Designing a minibinder against a Streptomyces restriction-modification specificity protein

A histidine set among leucines offers a hydrogen bond on the long helical surface that forms this site, with arginines farther out. The target is a Type I restriction modification DNA specificity domain-containing protein from Streptomyces.

Target sequence: MTLTDYAVDDVITLVRRPVLPEADKEYREIGIRSFGNGIFHKEPVPGHEIASKKVFRVEPNDLVFSNVFAWEGAVAIASEAEKEMIGSHRFMTYRVNGQVADARYLLPYFYGGPGLEVIRHASPGSAGRNRTLGIKTFGAKRVTLPDLAEQSRVADKLVAAMSGLDRVNSLMSHAELLHPQILASLVPGGIKEVNLSTVLIRVKRPVGLKDDTSYRFLGVRWYAKGPFVREVKQGREVAADTAYRVEDGDFIYNRLFGWKGSFGCITPELDGAHVSNEFPTFRVEASLASLEYVMLLFRVPALWESALARSSGSTPGSRNRLKEQELLAMKIPLPSLEEQAEIVRRANAIIAASRRAQWLSETSAALRRSLLNAAFAGQL

Starting binder: DDDDEFITEDFLEDELEKMEDKLQKAAEGVEEGSDDFKKNLDELEDFSEEYLYYLIIYAKDNR

Modelled complex:
Amino acid sequence: MTLTDYAVDDVITLVRRPVLPEADKEYREIGIRSFGNGIFHKEPVPGHEIASKKVFRVEPNDLVFSNVFAWEGAVAIASEAEKEMIGSHRFMTYRVNGQVADARYLLPYFYGGPGLEVIRHASPGSAGRNRTLGIKTFGAKRVTLPDLAEQSRVADKLVAAMSGLDRVNSLMSHAELLHPQILASLVPGGIKEVNLSTVLIRVKRPVGLKDDTSYRFLGVRWYAKGPFVREVKQGREVAADTAYRVEDGDFIYNRLFGWKGSFGCITPELDGAHVSNEFPTFRVEASLASLEYVMLLFRVPALWESALARSSGSTPGSRNRLKEQELLAMKIPLPSLEEQAEIVRRANAIIAASRRAQWLSETSAALRRSLLNAAFAGQL
Amino acid sequence: DDDDEFITEDFLEDELEKMEDKLQKAAEGVEEGSDDFKKNLDELEDFSEEYLYYLIIYAKDNR
Repeated sequence: MTLTDYAVDDVITLVRRPVLPEADKEYREIGIRSFGNGIFHKEPVPGHEIASKKVFRVEPNDLVFSNVFAWEGAVAIASEAEKEMIGSHRFMTYRVNGQVADARYLLPYFYGGPGLEVIRHASPGSAGRNRTLGIKTFGAKRVTLPDLAEQSRVADKLVAAMSGLDRVNSLMSHAELLHPQILASLVPGGIKEVNLSTVLIRVKRPVGLKDDTSYRFLGVRWYAKGPFVREVKQGREVAADTAYRVEDGDFIYNRLFGWKGSFGCITPELDGAHVSNEFPTFRVEASLASLEYVMLLFRVPALWESALARSSGSTPGSRNRLKEQELLAMKIPLPSLEEQAEIVRRANAIIAASRRAQWLSETSAALRRSLLNAAFAGQL
Repeated sequence: DDDDEFITEDFLEDELEKMEDKLQKAAEGVEEGSDDFKKNLDELEDFSEEYLYYLIIYAKDNR
């Protein structure tokens, strides 16, 4: 395999097509997602709203870089969908020299292959801050490319593989929309509801904090993801004099974020930890409801919306506080314990399926990186 | 064959296990430089389409 070094300016040519906006004509600006995730379209605006800045027309088959995000792989090829859309000076539109390079090879070469390091070295700035790709600096940088036949062969394989992975990701994303809907459909409707006060019993286990004793303080994740150790502090490090002990099997929530699904139950590894008074704690009346059934109800977004409707407060930080009496007044369906167990069994299977679909989506995204590495190592 | 009667939660889980297997084999093929990665990716795509189809049926059966 023969490799040739080129200046970037010999491979791609900057093309700027200035547009003088007409006041009453509509224009659409582009954006470019990082990590090779393509172009998105902004809402149309009338020309008078953009007349104060220089804008340039985008054309199909342009290789386009976002100068502020190219170092994160914000590179794309425009399609017919972007025909005659515009970009500000922050977007660099290039024509590919077809005698030297295949655009389908160059795109992944720049967003995720050896060309990404070339972009980064032409994008000066402090680490972790805005880095702007310099036109002249980038044009002078060197890239190493195989001949066109090899570029085309590799591009054919990459396009096919990436298309398959994109389809899998799209299908799993659709399944992730269905899994919550299926889960919600398992919660019984059309049966008599009861107040949560019927099945939740408020508990308080106050502890006077001792200066030299360490305490595990919990938070509760949003979206019913459960409690966790937020911090470990000695009693002298805590402004309040009192905390509240929790025990395995307790139901708890964060009063500030009930509308975000900040509900959970205490597990054996968190037994004996502590919370502030912002985390009211309850036992479930086991003769009427299982903890697992109650927790299933709080995984459903419709219940979070009901919690928001009951939330109140006088400041921006507290305006959505869900007080204990409002939680306990919420209505839930309460079938027999046997029926609850069957609902829970089915729900757990759907939850497990959702987790596996999410793992598939995340792992497919990681495989895109491996495909790029293999392609530019000559192993594809 | 008799799966025509009902799509169960266990059936959906089994389909996802097949997809996980194909994804893992595709990843292994990429790392080893094997041409088998494409075959495994094609099968993964097919299984993904089937999973969504079965999930839609399951959702309708449980309305």

Every structure and outcome here is a model's prediction, untested by experiment.

The 63-residue binder lays two helices against the target, and its Tyr51 hydrogen bonds to that histidine, His179. Residues numbered up to 63 below are the binder's, and all higher ones are the target's. Each mutant is compared with the parent sequence, meaning the best design so far.

The first mutant is M19F, in helix 1, where Met19 rests against the target's Met172 and Leu360. Predicted affinity declines, and the edit is dropped. The model cannot place this binder reliably, so there are no new contacts to read. Perhaps a rigid ring fits poorly where flexible methionine can adapt.

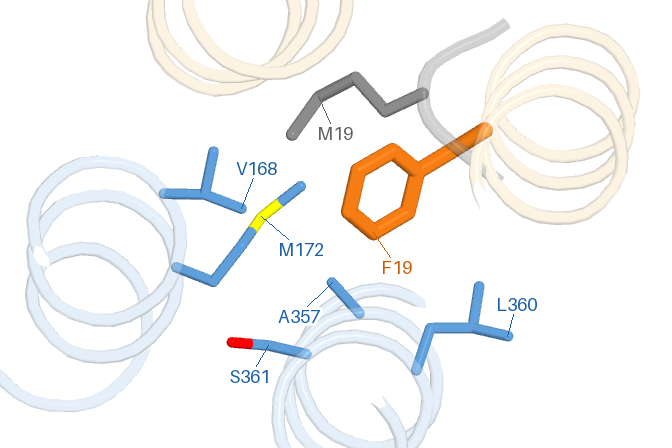
M19F near target Met172 and Leu360, with the old side chain gray, the new one orange and target residues blue. Throughout, dashed lines are the polar contacts of just the one model drawn; the text goes by what most predictions agree on, which may be fewer bonds.

E20G removes a helix 1 glutamate that lies against Trp359 and Leu360 and forms a salt bridge with Arg356. The edit makes the binder bind far better in the model, and it enters the parent sequence. Gly20 only grazes Trp359 and Leu360, so new contacts don't explain the gain. Possibly the glutamate crowds these hydrophobic residues, or burying its charge costs more than the salt bridge repays.

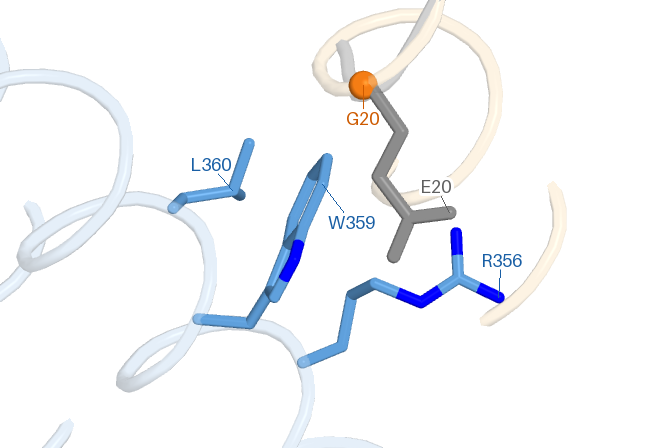
E20G beside target Arg356, Trp359 and Leu360.

V30I+E45K changes Val30, which touches Leu367, Ser370 and Leu371, and Glu45, which pairs with Arg167. This mutant is expected to lose affinity and is set aside. Ile30 keeps the same neighbours, while Lys45 stays against Arg167 without the salt bridge, and Glu9 loses its bridge to Arg345. Repulsion between lysine and arginine is plausible, though neither edit is tested alone.

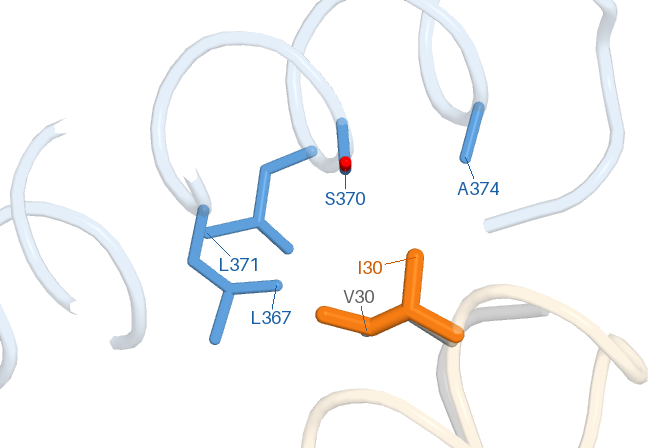
V30I among target Leu367, Ser370 and Leu371.

E17D shortens a glutamate that only brushes Arg356. Binding holds steady, per the model, and the parent sequence keeps Glu17. Asp17 forms a salt bridge with Arg356, which suggests that an ion pair here is worth little.

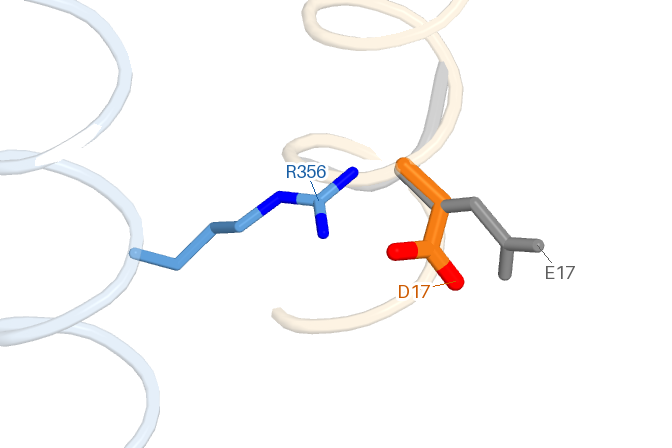
E17D next to target Arg356.

Y58E replaces a helix 2 tyrosine lying on Ile182 and Ile350. The prediction is a large decline in affinity, so Tyr58 stays. No dependable bound structure emerges. The likely trouble is that two isoleucines suit an aromatic ring but offer nothing to a carboxylate.

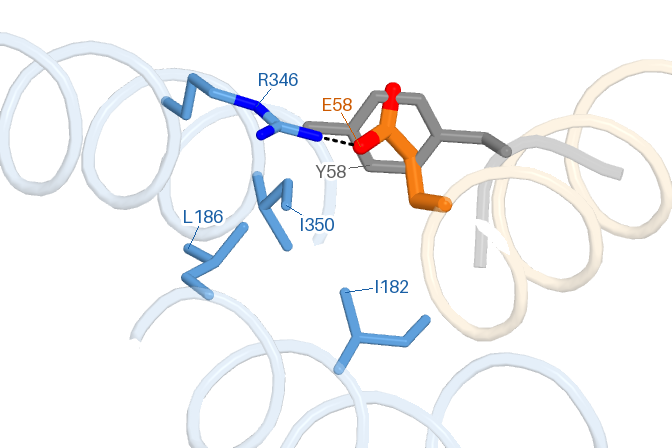
Y58E with target Ile182, Leu186, Arg346 and Ile350.

A27K+A59Y enlarges two alanines: Ala27 scarcely reaches Leu367, and Ala59 touches Ile182. Together the edits improve modelled binding, and both are carried forward. Lys27 lies along Ala366 and Leu367, while Tyr59 covers Leu178, Gln181 and Ile182 and hydrogen bonds to Gln181. Elsewhere, Glu31 gains a hydrogen bond to Ser370. Both larger side chains seem to reach unused surface, and the credit can't be divided.

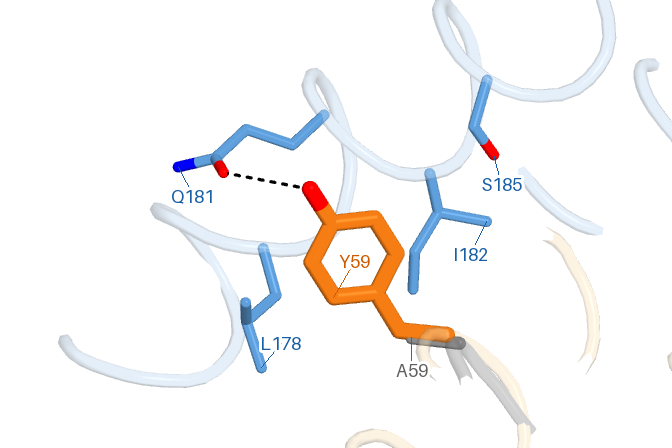
A59Y with target Leu178, Gln181, Ile182 and Ser185.

E13M+F37Y alters Glu13, in faint contact with Ala349 and Ala352, and Phe37, which sits on Leu371 and Leu380. The mutant is predicted to lose a great deal of affinity and is discarded. Met13 meets Ala352, Ala353 and Arg356, Tyr37 keeps both leucines, and Tyr59 slips off Leu178. These contacts hardly explain so large a loss, though a hydroxyl among leucines could be costly.

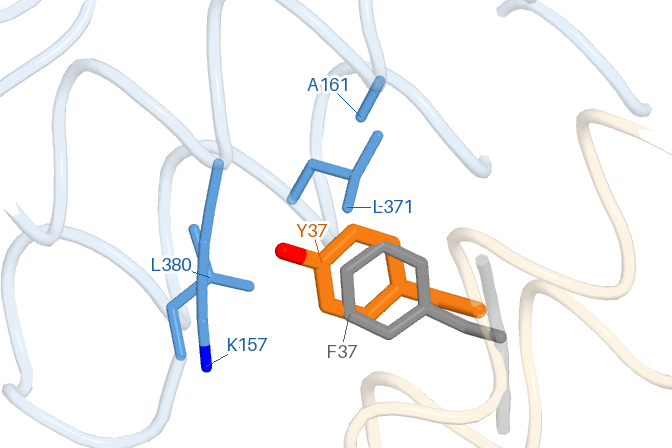
F37Y with target Lys157, Ala161, Leu371 and Leu380.

F6R+E17D+L41V combines the aspartate near Arg356 with edits to Phe6, a loop residue with no lasting target contact, and Leu41, which touches Ala161 and Leu165. Computed binding drops sharply, leaving the parent sequence unchanged. Arg6 finds no steady partner, Asp17 bridges to Arg356, and Val41 adds Gly164 to its neighbours. Phe37 and Lys38 gain contacts, but Tyr51 no longer rests against His179. That loss may matter, although no single edit can be blamed.

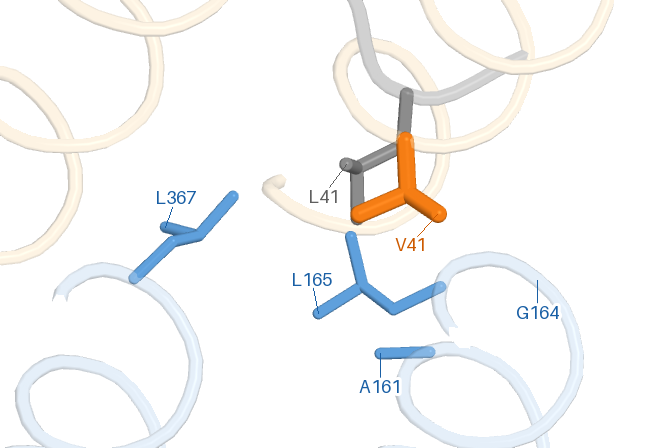
L41V with target Ala161, Gly164 and Leu165.

E17D+Y51F again shortens Glu17 near Arg356 and strips the hydroxyl from Tyr51, which contacts Met172, Ala175 and His179 and hydrogen bonds to the histidine. Predicted affinity falls far below that of the parent sequence, and neither edit is kept. The complex is too uncertain to inspect. Since E17D alone is neutral in an earlier background, the missing hydrogen bond is the natural suspect, but this pair doesn't prove it.

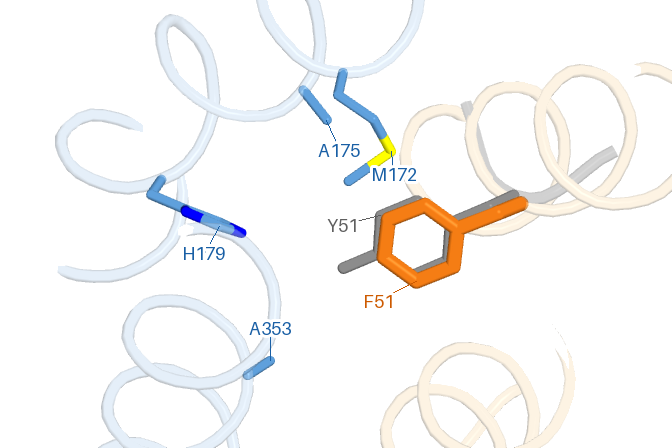
Y51F with target Met172, Ala175 and His179.

K27L+S48L+Y51I puts aliphatic side chains in place of Lys27, on Ala366 and Leu367, Ser48, on Leu171, and Tyr51, at the histidine. In the model, these make the binder bind far worse, and all are dropped. Again there is no trustworthy placement. Isoleucine cannot supply the tyrosine's hydrogen bond, and leucine may be too bulky at position 48.

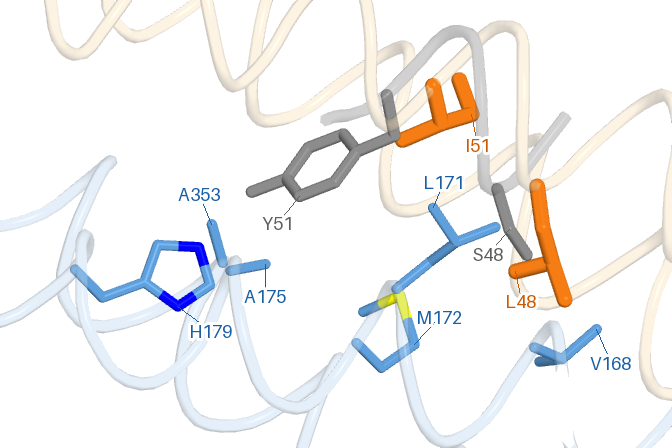
S48L+Y51I laid onto the earlier design's pose, with target Val168, Leu171, Met172 and His179.

E9D+K27H changes Glu9, which forms salt bridges with Arg345 and Arg346, and Lys27, against Ala366 and Leu367. The mutant is expected to lose much affinity, so the parent sequence stands. Asp9 still touches Arg346 and Ala349 but bridges only to Arg345. His27 keeps its neighbours and adds a hydrogen bond to Ser370. Aspartate may be too short to serve both arginines, though His27 could share the blame.

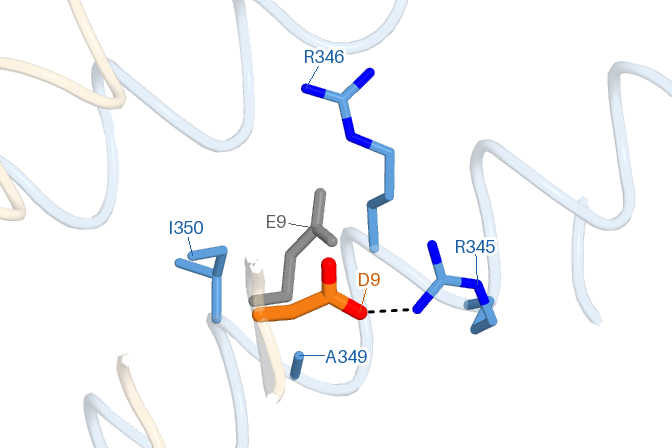
E9D with target Arg345, Arg346 and Ala349.

F6R+L41V+L44A revisits the loop's Phe6 and Leu41, on Ala161 and Leu165, and trims Leu44, which leans on Val168. Binding rises, per the model, and all three edits join the parent sequence. Arg6 has no steady contact, Val41 meets Gly164 and Leu165, and Ala44 hardly reaches Val168. Phe37 gains Lys157 and Ala161, and Lys38 gains Ala160, while Leu23 and Leu52 give up some contact.

Smaller side chains may let the start of helix 2 settle closer. However, F6R+E17D+L41V shows the same gains and fares far worse, so the difference lies in adding L44A, omitting E17D, or both. Here Tyr51 also stays against His179.

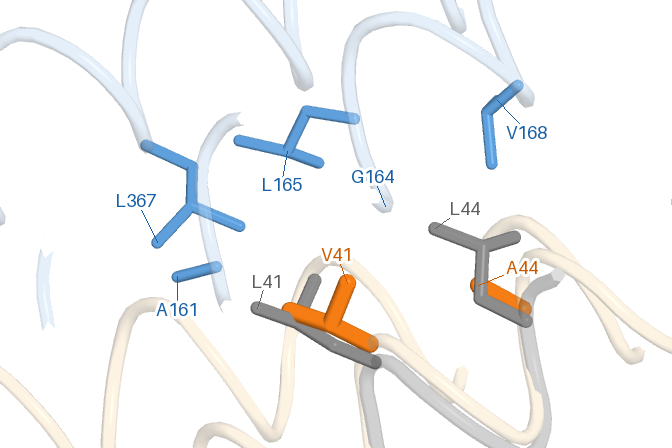
L41V+L44A with target Ala161, Gly164, Leu165 and Val168.

G20A+L52Y enlarges Gly20, just within reach of Leu360, and Leu52, which touches His174 and Ala175. Predicted affinity shows no real departure from the parent sequence, which is retained. Ala20 makes only light contacts, Tyr52 extends to Leu171 and Leu178, and Glu17 bridges to Arg356. The extra contacts apparently bring no net benefit.

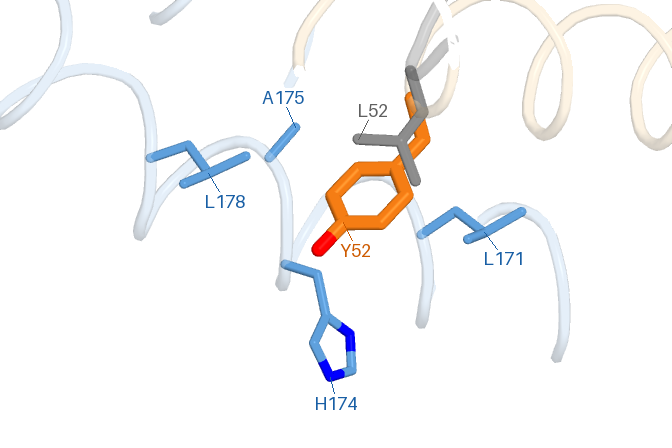
L52Y with target Leu171, His174, Ala175 and Leu178.

K27R+F37L+E49A involves Lys27, now only skimming Leu367; Phe37, nestled among Lys157, Ala161, Leu371 and Leu380; and Glu49, which touches Leu171 and pairs with Arg167. The edits weaken modelled binding and are dropped. Arg27 remains marginal, Leu37 retains only Ala161, Ala49 loses the salt bridge, and Tyr58 comes off Leu186. Either the lost ring or the lost charge could account for it.

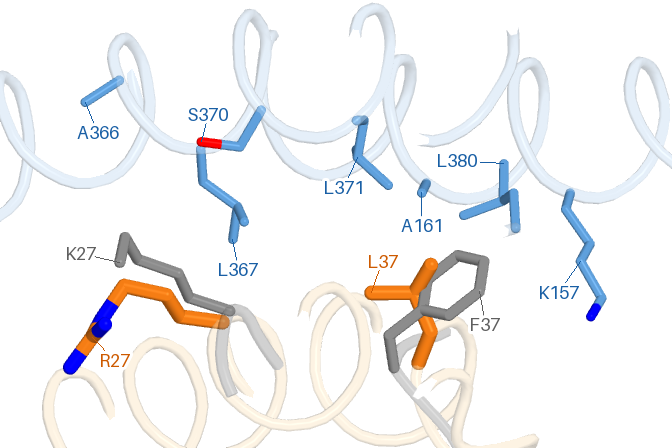
F37L+K27R with target Lys157, Ala161, Leu367, Leu371 and Leu380.

G20A+E45L+E49G adds a methyl near Leu360 and removes both glutamates that pair with Arg167. This mutant is predicted to keep about the same affinity, and it is not adopted. Ala20 touches Leu360, Leu45 lies on Arg167 and Val168, Gly49 just brushes Leu171, and Glu17 again bridges to Arg356. New hydrophobic contact may offset the lost ion pairs. Glu49 being dispensable here also points tentatively to F37L in the previous mutant.

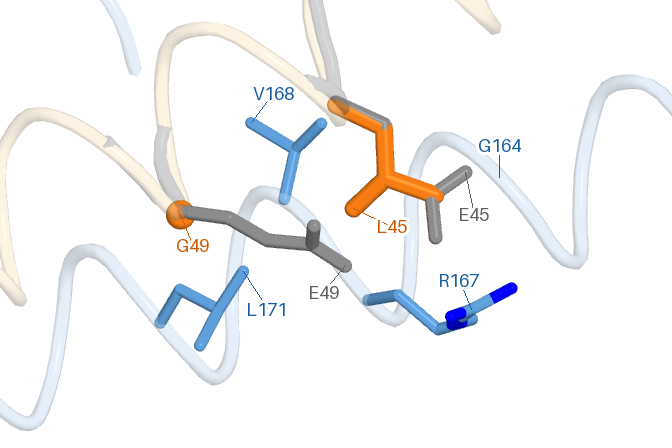
E45L+E49G with target Arg167, Val168 and Leu171.

The best design overall carries F6R+E20G+A27K+L41V+L44A+A59Y. It is predicted to bind far better than the start, with a confidently modelled interface.

Final sequence: DDDDERITEDFLEDELEKMGDKLQKAKEGVEEGSDDFKKNVDEAEDFSEEYLYYLIIYYKDNR

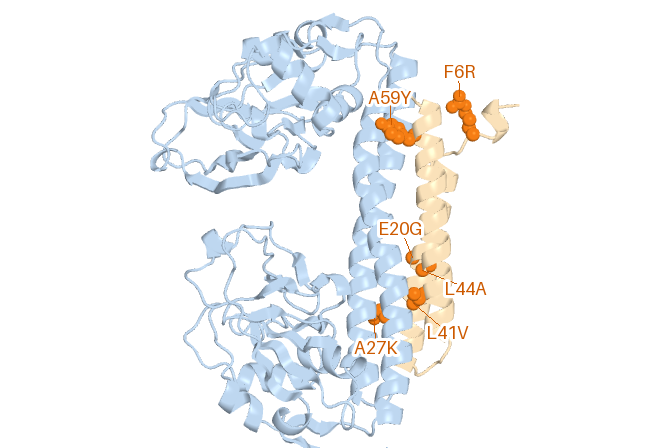
The whole final complex, target pale blue and binder pale orange, with side chains that differ from the start as orange spheres.

The predictions favor aromatic residues along the binder's helix 2: Phe37 against Leu371 and Leu380, Tyr51 hydrogen bonded to His179, and Tyr58 on Ile182 and Ile350. Tyr59, reaching Gln181, is favored together with Lys27, and the smaller Val41 and Ala44 are favored as a set with Arg6. On helix 1, they favor a glutamate at 9 that spans Arg345 and Arg346, a flexible methionine at 19 and, most clearly, a tiny residue at 20 facing Trp359 and Leu360. Leu16, Leu23 and Leu55 add hydrophobic contact but are never varied.

The model disfavors a carboxylate at 58 and phenylalanine at 19. With less certainty, because the edits come in groups, it also disfavors replacing Phe37 or Tyr51, shortening Glu9, or putting lysine at 45 opposite Arg167. Extra salt bridges to Arg356 bring no predicted gain and those to Arg167 appear replaceable, so side chains that fit the hydrophobic surface seem to matter more than additional ion pairs.